# Side-Chain Swaps in a Minibinder Against a Hyphomicrobiales Integrase

## Target and site

The target is an integrase from Hyphomicrobiales, shown as a sequence that may be a single domain of it. Integrases cut and rejoin DNA. The binder is a 67-residue minibinder with three helices. Structures and binding effects alike are a prediction model's estimates, not measurements.

Target sequence: MPEYWAVKGTLSEREIGKLLAACAQTRYPARNRAIVLLACDAGLTPKEISGLRRFAVQTDDGLVGDHISLAGKKGKYLKPRRIPLAPNGRLKRALIEVLESFPGSPNDPLIVSERALFGDREGDLPGISVYQEMRPTSIGYVLWKLADKARVSMDGGRDARRTFIVRAGRTMKQVGGTARDVQALAGHRSLETTQRLLEADWKAQTRAIRALFDPSPEDA

Starting binder sequence: SSASSSSKEKVRSVARDLMDEFDSSDDEDGDVPSVEEQVKIVQETGKKLGLSKEETSEILDEVALLP

The predicted pose of the binder on its target:
Amino acid sequence: MPEYWAVKGTLSEREIGKLLAACAQTRYPARNRAIVLLACDAGLTPKEISGLRRFAVQTDDGLVGDHISLAGKKGKYLKPRRIPLAPNGRLKRALIEVLESFPGSPNDPLIVSERALFGDREGDLPGISVYQEMRPTSIGYVLWKLADKARVSMDGGRDARRTFIVRAGRTMKQVGGTARDVQALAGHRSLETTQRLLEADWKAQTRAIRALFDPSPEDA
Amino acid sequence: SSASSSSKEKVRSVARDLMDEFDSSDDEDGDVPSVEEQVKIVQETGKKLGLSKEETSEILDEVALLP
């Protein structure tokens, strides 16, 4: 039984906790925790995570700031936006750990491929190592492997990002916000895209309430 | 079980094509297979061609995590 009303295609806090615990069993735990939390707690897609530079999360003095800056791209990419970081939240702590684990310049990738490297392919110049960003599909594959190891049912980054968007929708009215505020956090070009996710979540919540307070005899 | 070098290369090619298509797509569009679907497709291809689960997993790790 899920700990709380996790809908199909979203993750509960217990499931996110399992993913985070599984990161400790990987070669790069700090990087992998950041991947999980960038997707779940900030709603970034694999392509957005892949493209993050260190400066996107840093203040002028190189410390992790109070938001993530996402510069949009032309075409079908999501809109530019800023995602606030909770000051004492787990995502901010994970970002601090990543910056400490992979020292670099502001324009270096935040999420580095474990094979960082033109080195072997370029004939390896002594003392030169270049950080390479992790590909979007590789980020999705890391999430899939973590889910498999943790026995969490998850479709890569889609379910993690969907979890963020759905949670934002559930709490937005409590803080005086609207579906357009959720749209802004998600970067959706069309409000309809946001509304479809929130409606699907409402239907799932309705099913959960019916199971809890109007059970059939078979549900006892 | 072990498989021929030709069978492994075919599975590797399938994995590479799926992952390259994913990288070039818009993350919000569902026209390309998700990563979970990609893994399933590669696993079924490996099984069809006589690869063990371990051999297929090694190919997936190679294509997804190695340059």

The site combines helical target residues, among them Lys47, Glu114, Arg115, Thr137, Ser138, Tyr141, Trp144 and Lys145, with loop residues such as Thr45, Tyr77, Leu78, Arg135 and Asp155. It offers both greasy, aromatic surface and charge of either sign. Each design below carries its swaps on the reference, the best design so far, which at first is the starting binder.

## A64I and L65F

Both swaps sit on helix 3 of the binder. Ala64 packs on the target's Tyr141, and its backbone hydrogen-bonds to Ser138; Leu65 also packs on Tyr141. The design is far inferior by the score, and the reference stays. Ile64 keeps the old contacts and Phe65 adds Glu114 and Val142, so lost contact at these positions doesn't explain the drop. The added bulk may fit poorly, though that is only an inference.

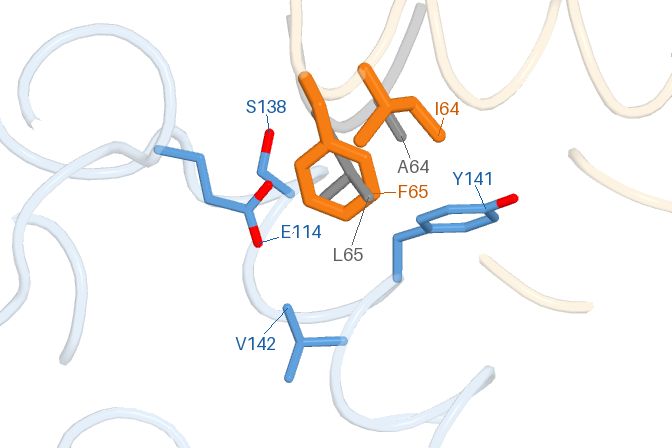
Close-up of L65F and A64I, with the old side chains gray, the new ones orange and target residues Glu114, Ser138, Tyr141 and Val142 blue. These views use one predicted model apiece and draw its polar contacts as dashes; the discussion ignores those that don't recur across predictions.

## E28G and D61E

Glu28, in the loop after helix 1, packs on the target's Leu78. Asp61, on helix 3, hydrogen-bonds to Tyr141 and forms a salt bridge with Lys145. With both swaps the design falls far below the reference, which is retained. The pose shifts, Gly28 only grazes Tyr77, and Glu61 holds no steady contact. Losing the salt bridge to Lys145 is a likely cost, but the two swaps aren't separated.

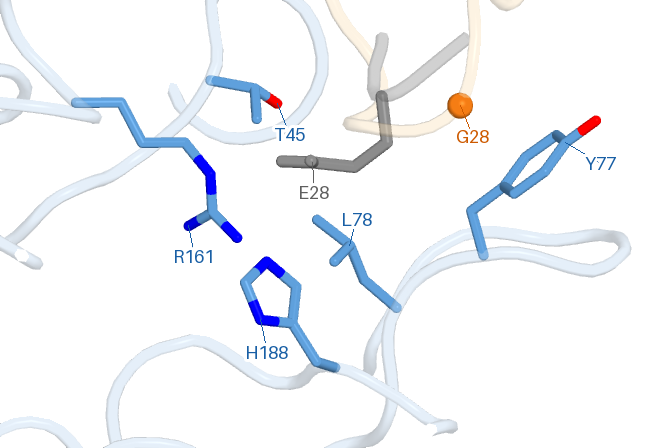
Close-up of E28G, with target residues Thr45, Tyr77, Leu78, Arg161 and His188.

## E28S, L60Q and P67E

Here Glu28 changes again, alongside Leu60 of helix 3, which packs on the target's Tyr141, and Pro67 at the chain's end, which packs on Arg115. This design is far inferior by the score and is not carried forward. In a shifted pose, Ser28 makes only slight contact, Gln60 loses Tyr141, and Glu67 gains a salt bridge with Arg31. Polar Gln60 probably suits the greasy contact with Tyr141 less well than leucine.

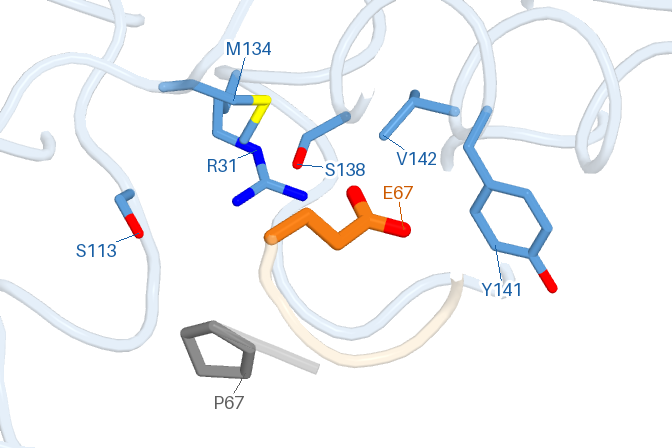
Close-up of P67E, with the old binder laid onto the new pose and target residues Arg31, Ser113, Met134, Ser138, Tyr141 and Val142.

## M19Q, D29N and A64Y

Met19 of helix 1 packs on the target's Thr137, loop residue Asp29 makes slight contact with Arg158, and Ala64 has the Tyr141 and Ser138 contacts described above. The three swaps together rank far inferior, leaving the reference unchanged. Gln19 now packs on Arg135, Asn29 reaches Arg161 and His188, and Tyr64 packs on Thr137 and Tyr141. The binder also shifts, and Phe22 loses its packing on Pro136 and Thr137. That loss of greasy contact may matter, but no single swap can be blamed.

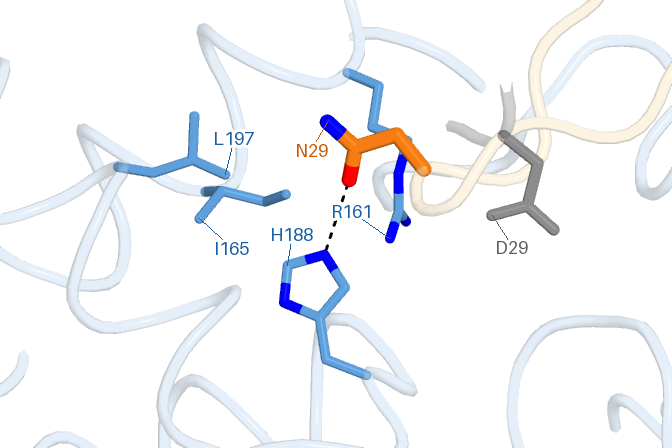
Close-up of D29N, with the old binder laid onto the new pose and target residues Arg161, Ile165, His188 and Leu197.

## D23R, G30K and E36R

Asp23 of helix 1 forms a salt bridge with the target's Arg135 and also contacts Lys47, Pro136 and Thr137. Gly30 lightly meets Arg158, while Glu36 of helix 2 packs on Trp144 and Asp155. The outcome is far inferior by the score, so the reference holds. Arg23 now places like charge near Arg135, Lys30 finds no steady contact, and Arg36 hydrogen-bonds to the backbone of Met154. Reversing the charge at 23 is the most plausible cost.

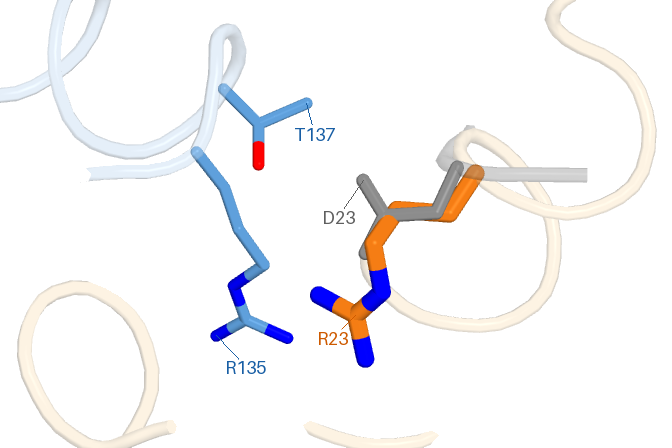
Close-up of D23R, with the old binder laid onto the new pose and target residues Arg135 and Thr137.

## A64Y and L66Y

Tyrosine is placed at 64 again, this time with a second one at 66, where Leu66 only lightly meets the target's Arg115. This design is superior by the score and becomes the reference. Tyr64 packs on Thr137 and Tyr141 and keeps the backbone hydrogen bond to Ser138. Tyr66 packs on Glu114, and its backbone hydrogen-bonds to Arg115. The larger aromatic side chains probably cover more of the target, though the gain belongs to the pair.

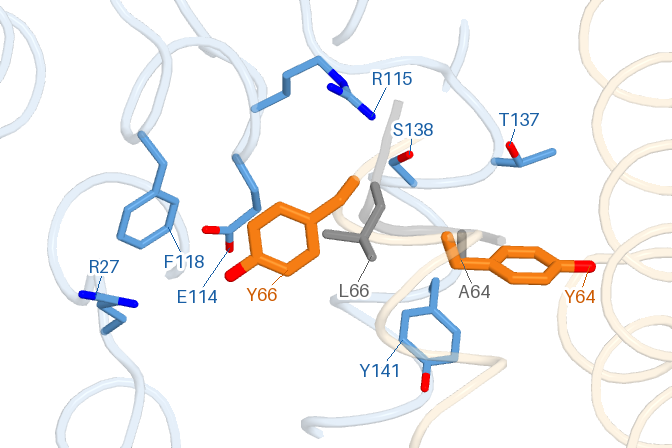
Close-up of A64Y and L66Y, with target residues Arg27, Glu114, Arg115, Phe118, Thr137, Ser138 and Tyr141.

## E28P and Y64E

In the new reference, Glu28 forms a salt bridge with the target's Arg161, and Tyr64 packs on Thr137 and Tyr141. Changing both gives a far inferior score, and the reference stands. Pro28 packs on Thr45 and Tyr77 instead. Glu64 still packs on Thr137 and Tyr141 and even adds hydrogen bonds to Thr137 and Ser138, so the local contacts don't account for the drop. Exchanging an aromatic ring for a charge may be part of it.

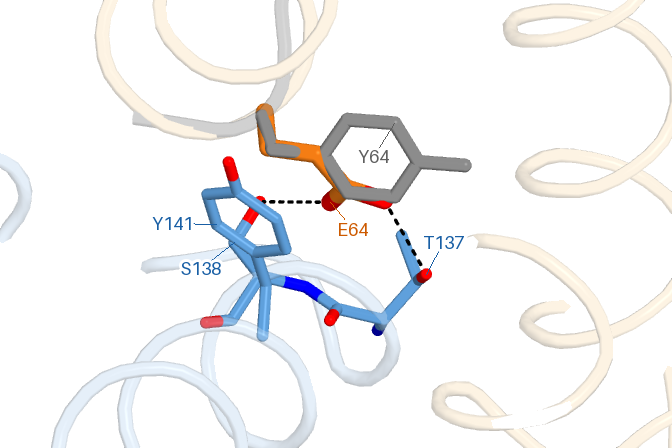
Close-up of Y64E, with target residues Thr137, Ser138 and Tyr141.

## F22Y, E36D and L65I

These swaps are all conservative. Phe22 of helix 1 packs on the target's Pro136 and Thr137, Glu36 on Trp144 and Asp155, and Leu65 on Tyr141. The design is level with the reference and isn't adopted. Tyr22 adds packing on Lys47, Asp36 adds a hydrogen bond to the backbone of Gly156, and Ile65 adds Glu114. Each new side chain resembles the old one in character, which probably explains the small effect.

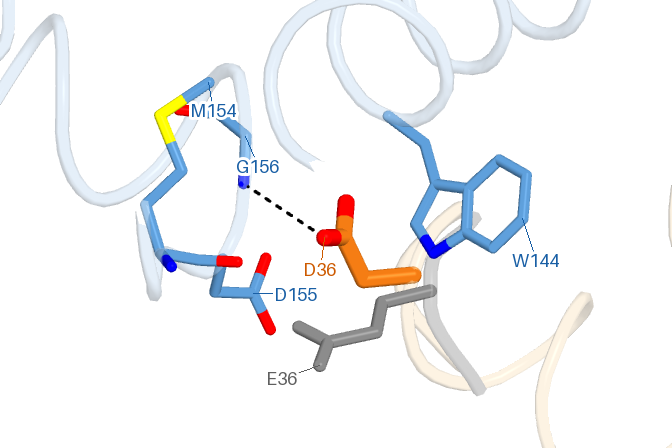
Close-up of E36D, with target residues Trp144, Met154, Asp155 and Gly156.

## Q38A, L60M and D61Y

Gln38 of helix 2 makes only slight contact with the target's Thr137. Leu60 packs on Tyr141, and Asp61 pairs with both Tyr141 and Lys145. Together the swaps leave the design inferior by the score, with the reference kept. Ala38 has no steady contact, Met60 still packs on Tyr141, and Tyr61 only skims Glu114 and Tyr141. The missing salt bridge to Lys145 is the likeliest cost.

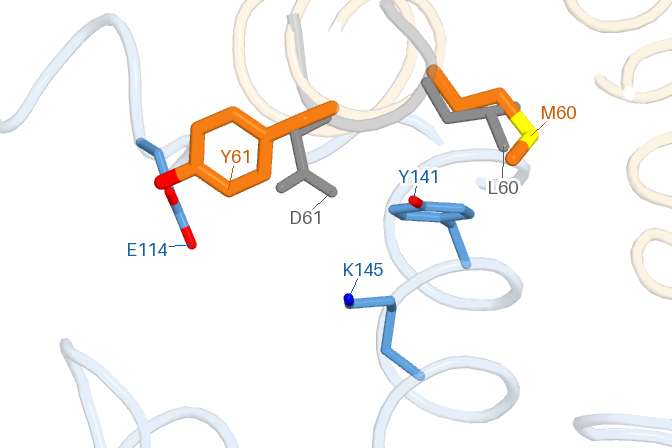
Close-up of D61Y and L60M, with target residues Glu114, Tyr141 and Lys145.

## S25D, L60V and Y64G

Ser25, in the loop after helix 1, hydrogen-bonds to the target's Lys47 through both backbone and side chain. Leu60 and Tyr64 supply packing on Tyr141. This combination is far inferior by the score and is dropped. The model settles on no reliable placement for it, so no new contacts can be read. Glycine at 64 removes a whole aromatic side chain, which may contribute.

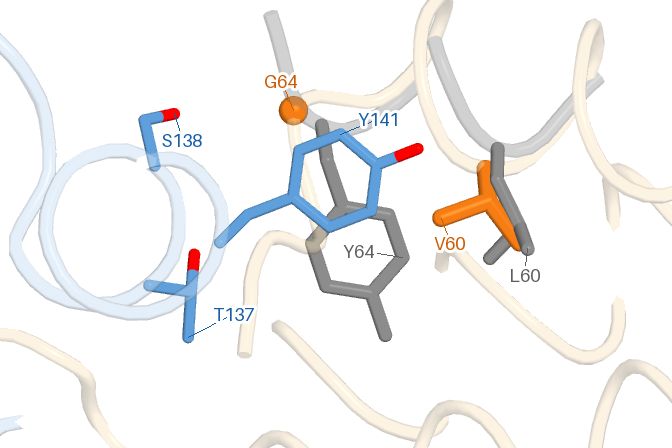
Close-up of Y64G and L60V, with the variant laid onto the earlier design's pose and target residues Thr137, Ser138 and Tyr141.

## E28G and V39F

Glycine returns at 28, replacing the Glu28 salt bridge with the target's Arg161. Val39 of helix 2, which packs on Tyr141 and Trp144, becomes phenylalanine. The score is about even with the reference, which remains in place. Gly28 barely meets Leu78, while Phe39 packs on Thr137 and Gly140 as well as Tyr141 and Trp144. The larger ring's extra packing may offset the lost salt bridge.

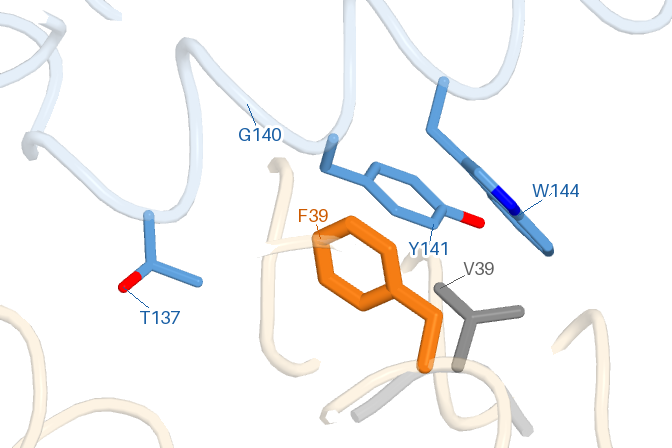
Close-up of V39F, with target residues Thr137, Gly140, Tyr141 and Trp144.

## F22P, D26V and P67I

Phe22 packs on the target's Pro136 and Thr137, the backbone of loop residue Asp26 hydrogen-bonds to Lys47, and Pro67 packs on Arg135. With all three replaced, the design is inferior by the score, and the reference is unchanged. Pro22 and Val26 lose steady contact, Ile67 makes only slight contact, and the pose shifts. Losing the aromatic ring at 22 is a probable factor.

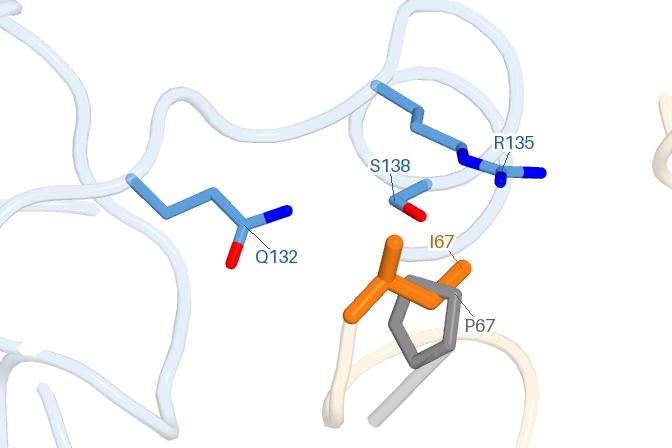
Close-up of P67I, with target residues Gln132, Arg135 and Ser138.

## D20W, D26T and L65V

Asp20 of helix 1 forms a salt bridge with the target's Arg135. Asp26 meets Lys47 through its backbone, and Leu65 packs on Tyr141. The result is far inferior by the score, and the reference continues. Trp20 hardly contacts Arg135, Thr26 packs on Tyr77, and Val65 loses Tyr141. Removing the negative charge opposite Arg135 is a likely cost, although the whole pose moves.

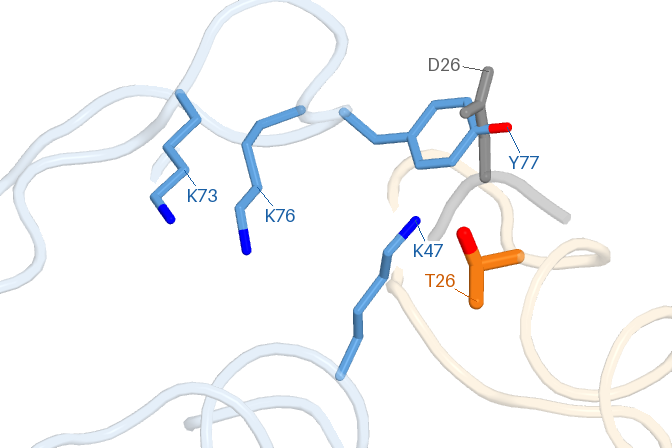
Close-up of D26T, with target residues Lys47, Lys73, Lys76 and Tyr77.

## F22L and E36I

Phe22 gives way to a smaller greasy residue, and Glu36, which lies on the target's Trp144 and close to the like charge of Asp155, becomes uncharged. The design is inferior by the score and goes no further. Leu22 only lightly meets Lys47 and Thr137, and Ile36 keeps Asp155 but loses Trp144. The weaker packing at both positions fits the result.

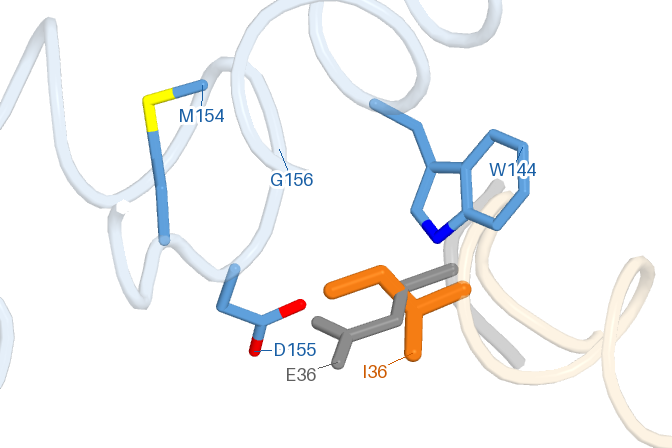
Close-up of E36I, with target residues Trp144, Met154, Asp155 and Gly156.

## F22M and E28D

Methionine now replaces Phe22, and the acid at 28 becomes one carbon shorter. This too is inferior by the score, so the reference persists. Met22 makes only slight contact with the target's Lys47 and Thr137, and Asp28 no longer reaches Arg161. Methionine is greasy but lacks the aromatic ring, which may be what the position misses.

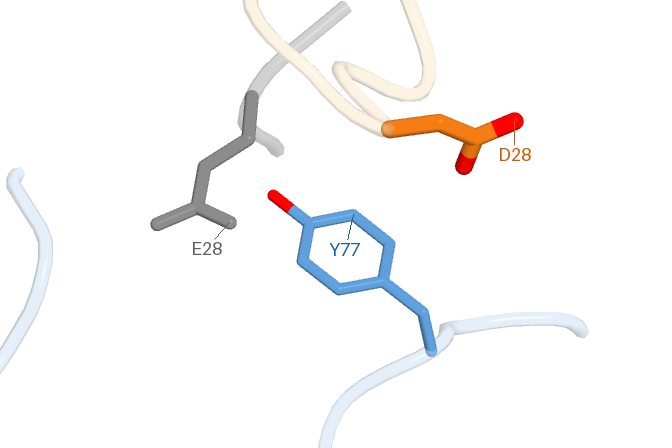
Close-up of E28D, with the old binder laid onto the new pose and target residue Tyr77.

## D27G and P67T

Loop residue Asp27 hydrogen-bonds to the target's Thr45 and packs on Thr45, Lys47 and Leu78; Pro67 packs on Arg135. Their replacement yields an inferior score, and the reference is kept. Gly27 has no steady contact. Thr67 packs on Ser138 and Tyr141, and its backbone hydrogen-bonds to Arg31. Glycine has no side chain to replace what Asp27 supplied, a likely cost in a pose that also shifts.

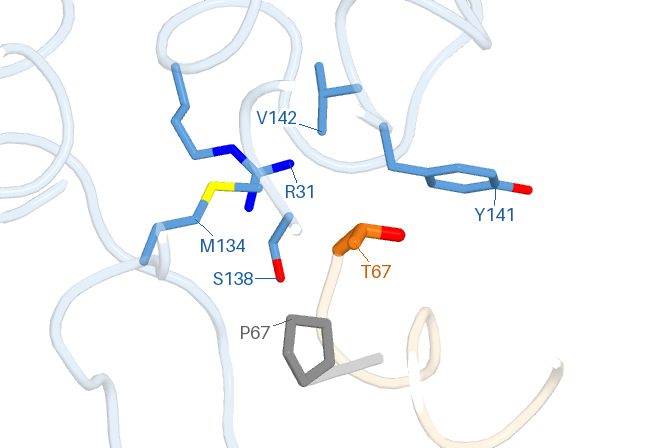
Close-up of P67T, with the old binder laid onto the new pose and target residues Arg31, Met134, Ser138, Tyr141 and Val142.

## M19R and V39A

Met19 packs on the target's Arg135 and Thr137, and Val39 on Tyr141 and Trp144. Swapping both makes the design far inferior by the score, with no change of reference. Arg19 still packs on Arg135 but brings like charge to it, while Ala39 has no steady contact. Repulsion at 19 and lost greasy surface at 39 are both plausible causes that this design can't separate.

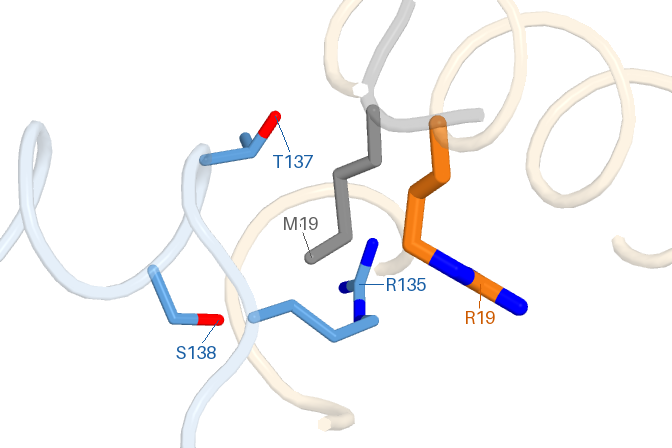
Close-up of M19R, with target residues Arg135, Thr137 and Ser138.

## E28G, G30E and E36D

Glu28 has its salt bridge with the target's Arg161, Gly30 has no steady contact, and Glu36 packs on Trp144 and Asp155. The three swaps together are superior by the score, and this design becomes the reference. Gly28 barely meets Tyr77, and Glu30 still makes no steady contact. Asp36 keeps its packing and adds a hydrogen bond to the backbone of Gly156, while Asp27 gains a salt bridge with Lys47. These polar contacts may help, but the gain can't be assigned to one swap.

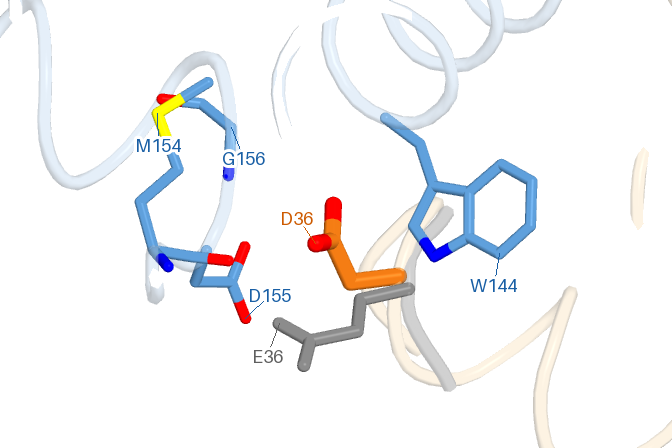
Close-up of E36D, with target residues Trp144, Met154, Asp155 and Gly156.

## The best design

The overall best is this last reference, which differs from the starting binder by E28G, G30E, E36D, A64Y and L66Y. It ranks far superior to the start by the score, with a confidently predicted interface.

Final binder sequence: SSASSSSKEKVRSVARDLMDEFDSSDDGDEDVPSVDEQVKIVQETGKKLGLSKEETSEILDEVYLYP

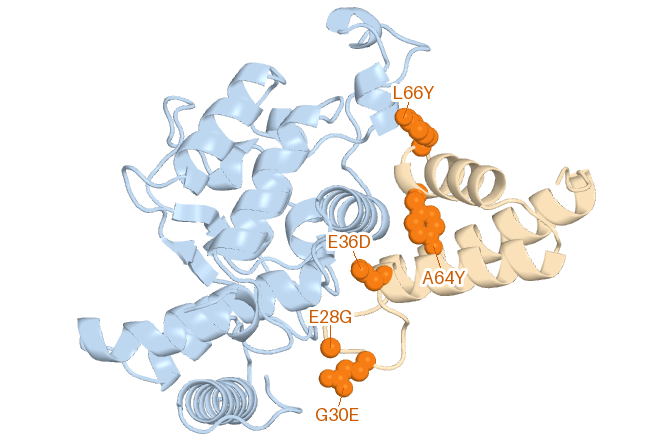
The whole final complex, with the target pale blue, the binder pale orange and the side chains that differ from the start shown as orange spheres.

## What this target wants from a binder

The predictions favor a greasy, partly aromatic core around the target's Tyr141, Thr137 and Pro136. Phe22 is best kept aromatic: tyrosine is tolerated, while leucine, methionine and proline all lose packing in inferior designs. At 39, valine or phenylalanine serves, and alanine appears too small. Leucine remains the safest choice at 60. At 65, leucine or isoleucine looks suitable, whereas phenylalanine and valine appear in far inferior designs. Tyrosine at 64 and 66 is favored as a pair; Tyr64 also occurs in a poor design with other swaps, so it is no guarantee.

Around that core, acids face the target's basic residues. Asp20 and Asp23 pair with Arg135, Asp61 with Lys145, and Asp27 with Lys47. Every replacement tried at these positions comes in an inferior or far inferior design, always with other swaps. Even glutamate at 61 loses the contact, so length seems to matter as well as charge. Position 36 favors a short acid that packs on Trp144 and reaches the backbone of Gly156, despite the nearby Asp155.

Position 28 is more forgiving: glycine is accepted in two of its three designs, so the salt bridge to Arg161 seems dispensable. The main things to avoid are positive charge near Arg135, polar or undersized residues in the core, and loss of the Asp61 contact. Because swaps were always made in groups, these remain leanings of the predictions, best tested one change at a time.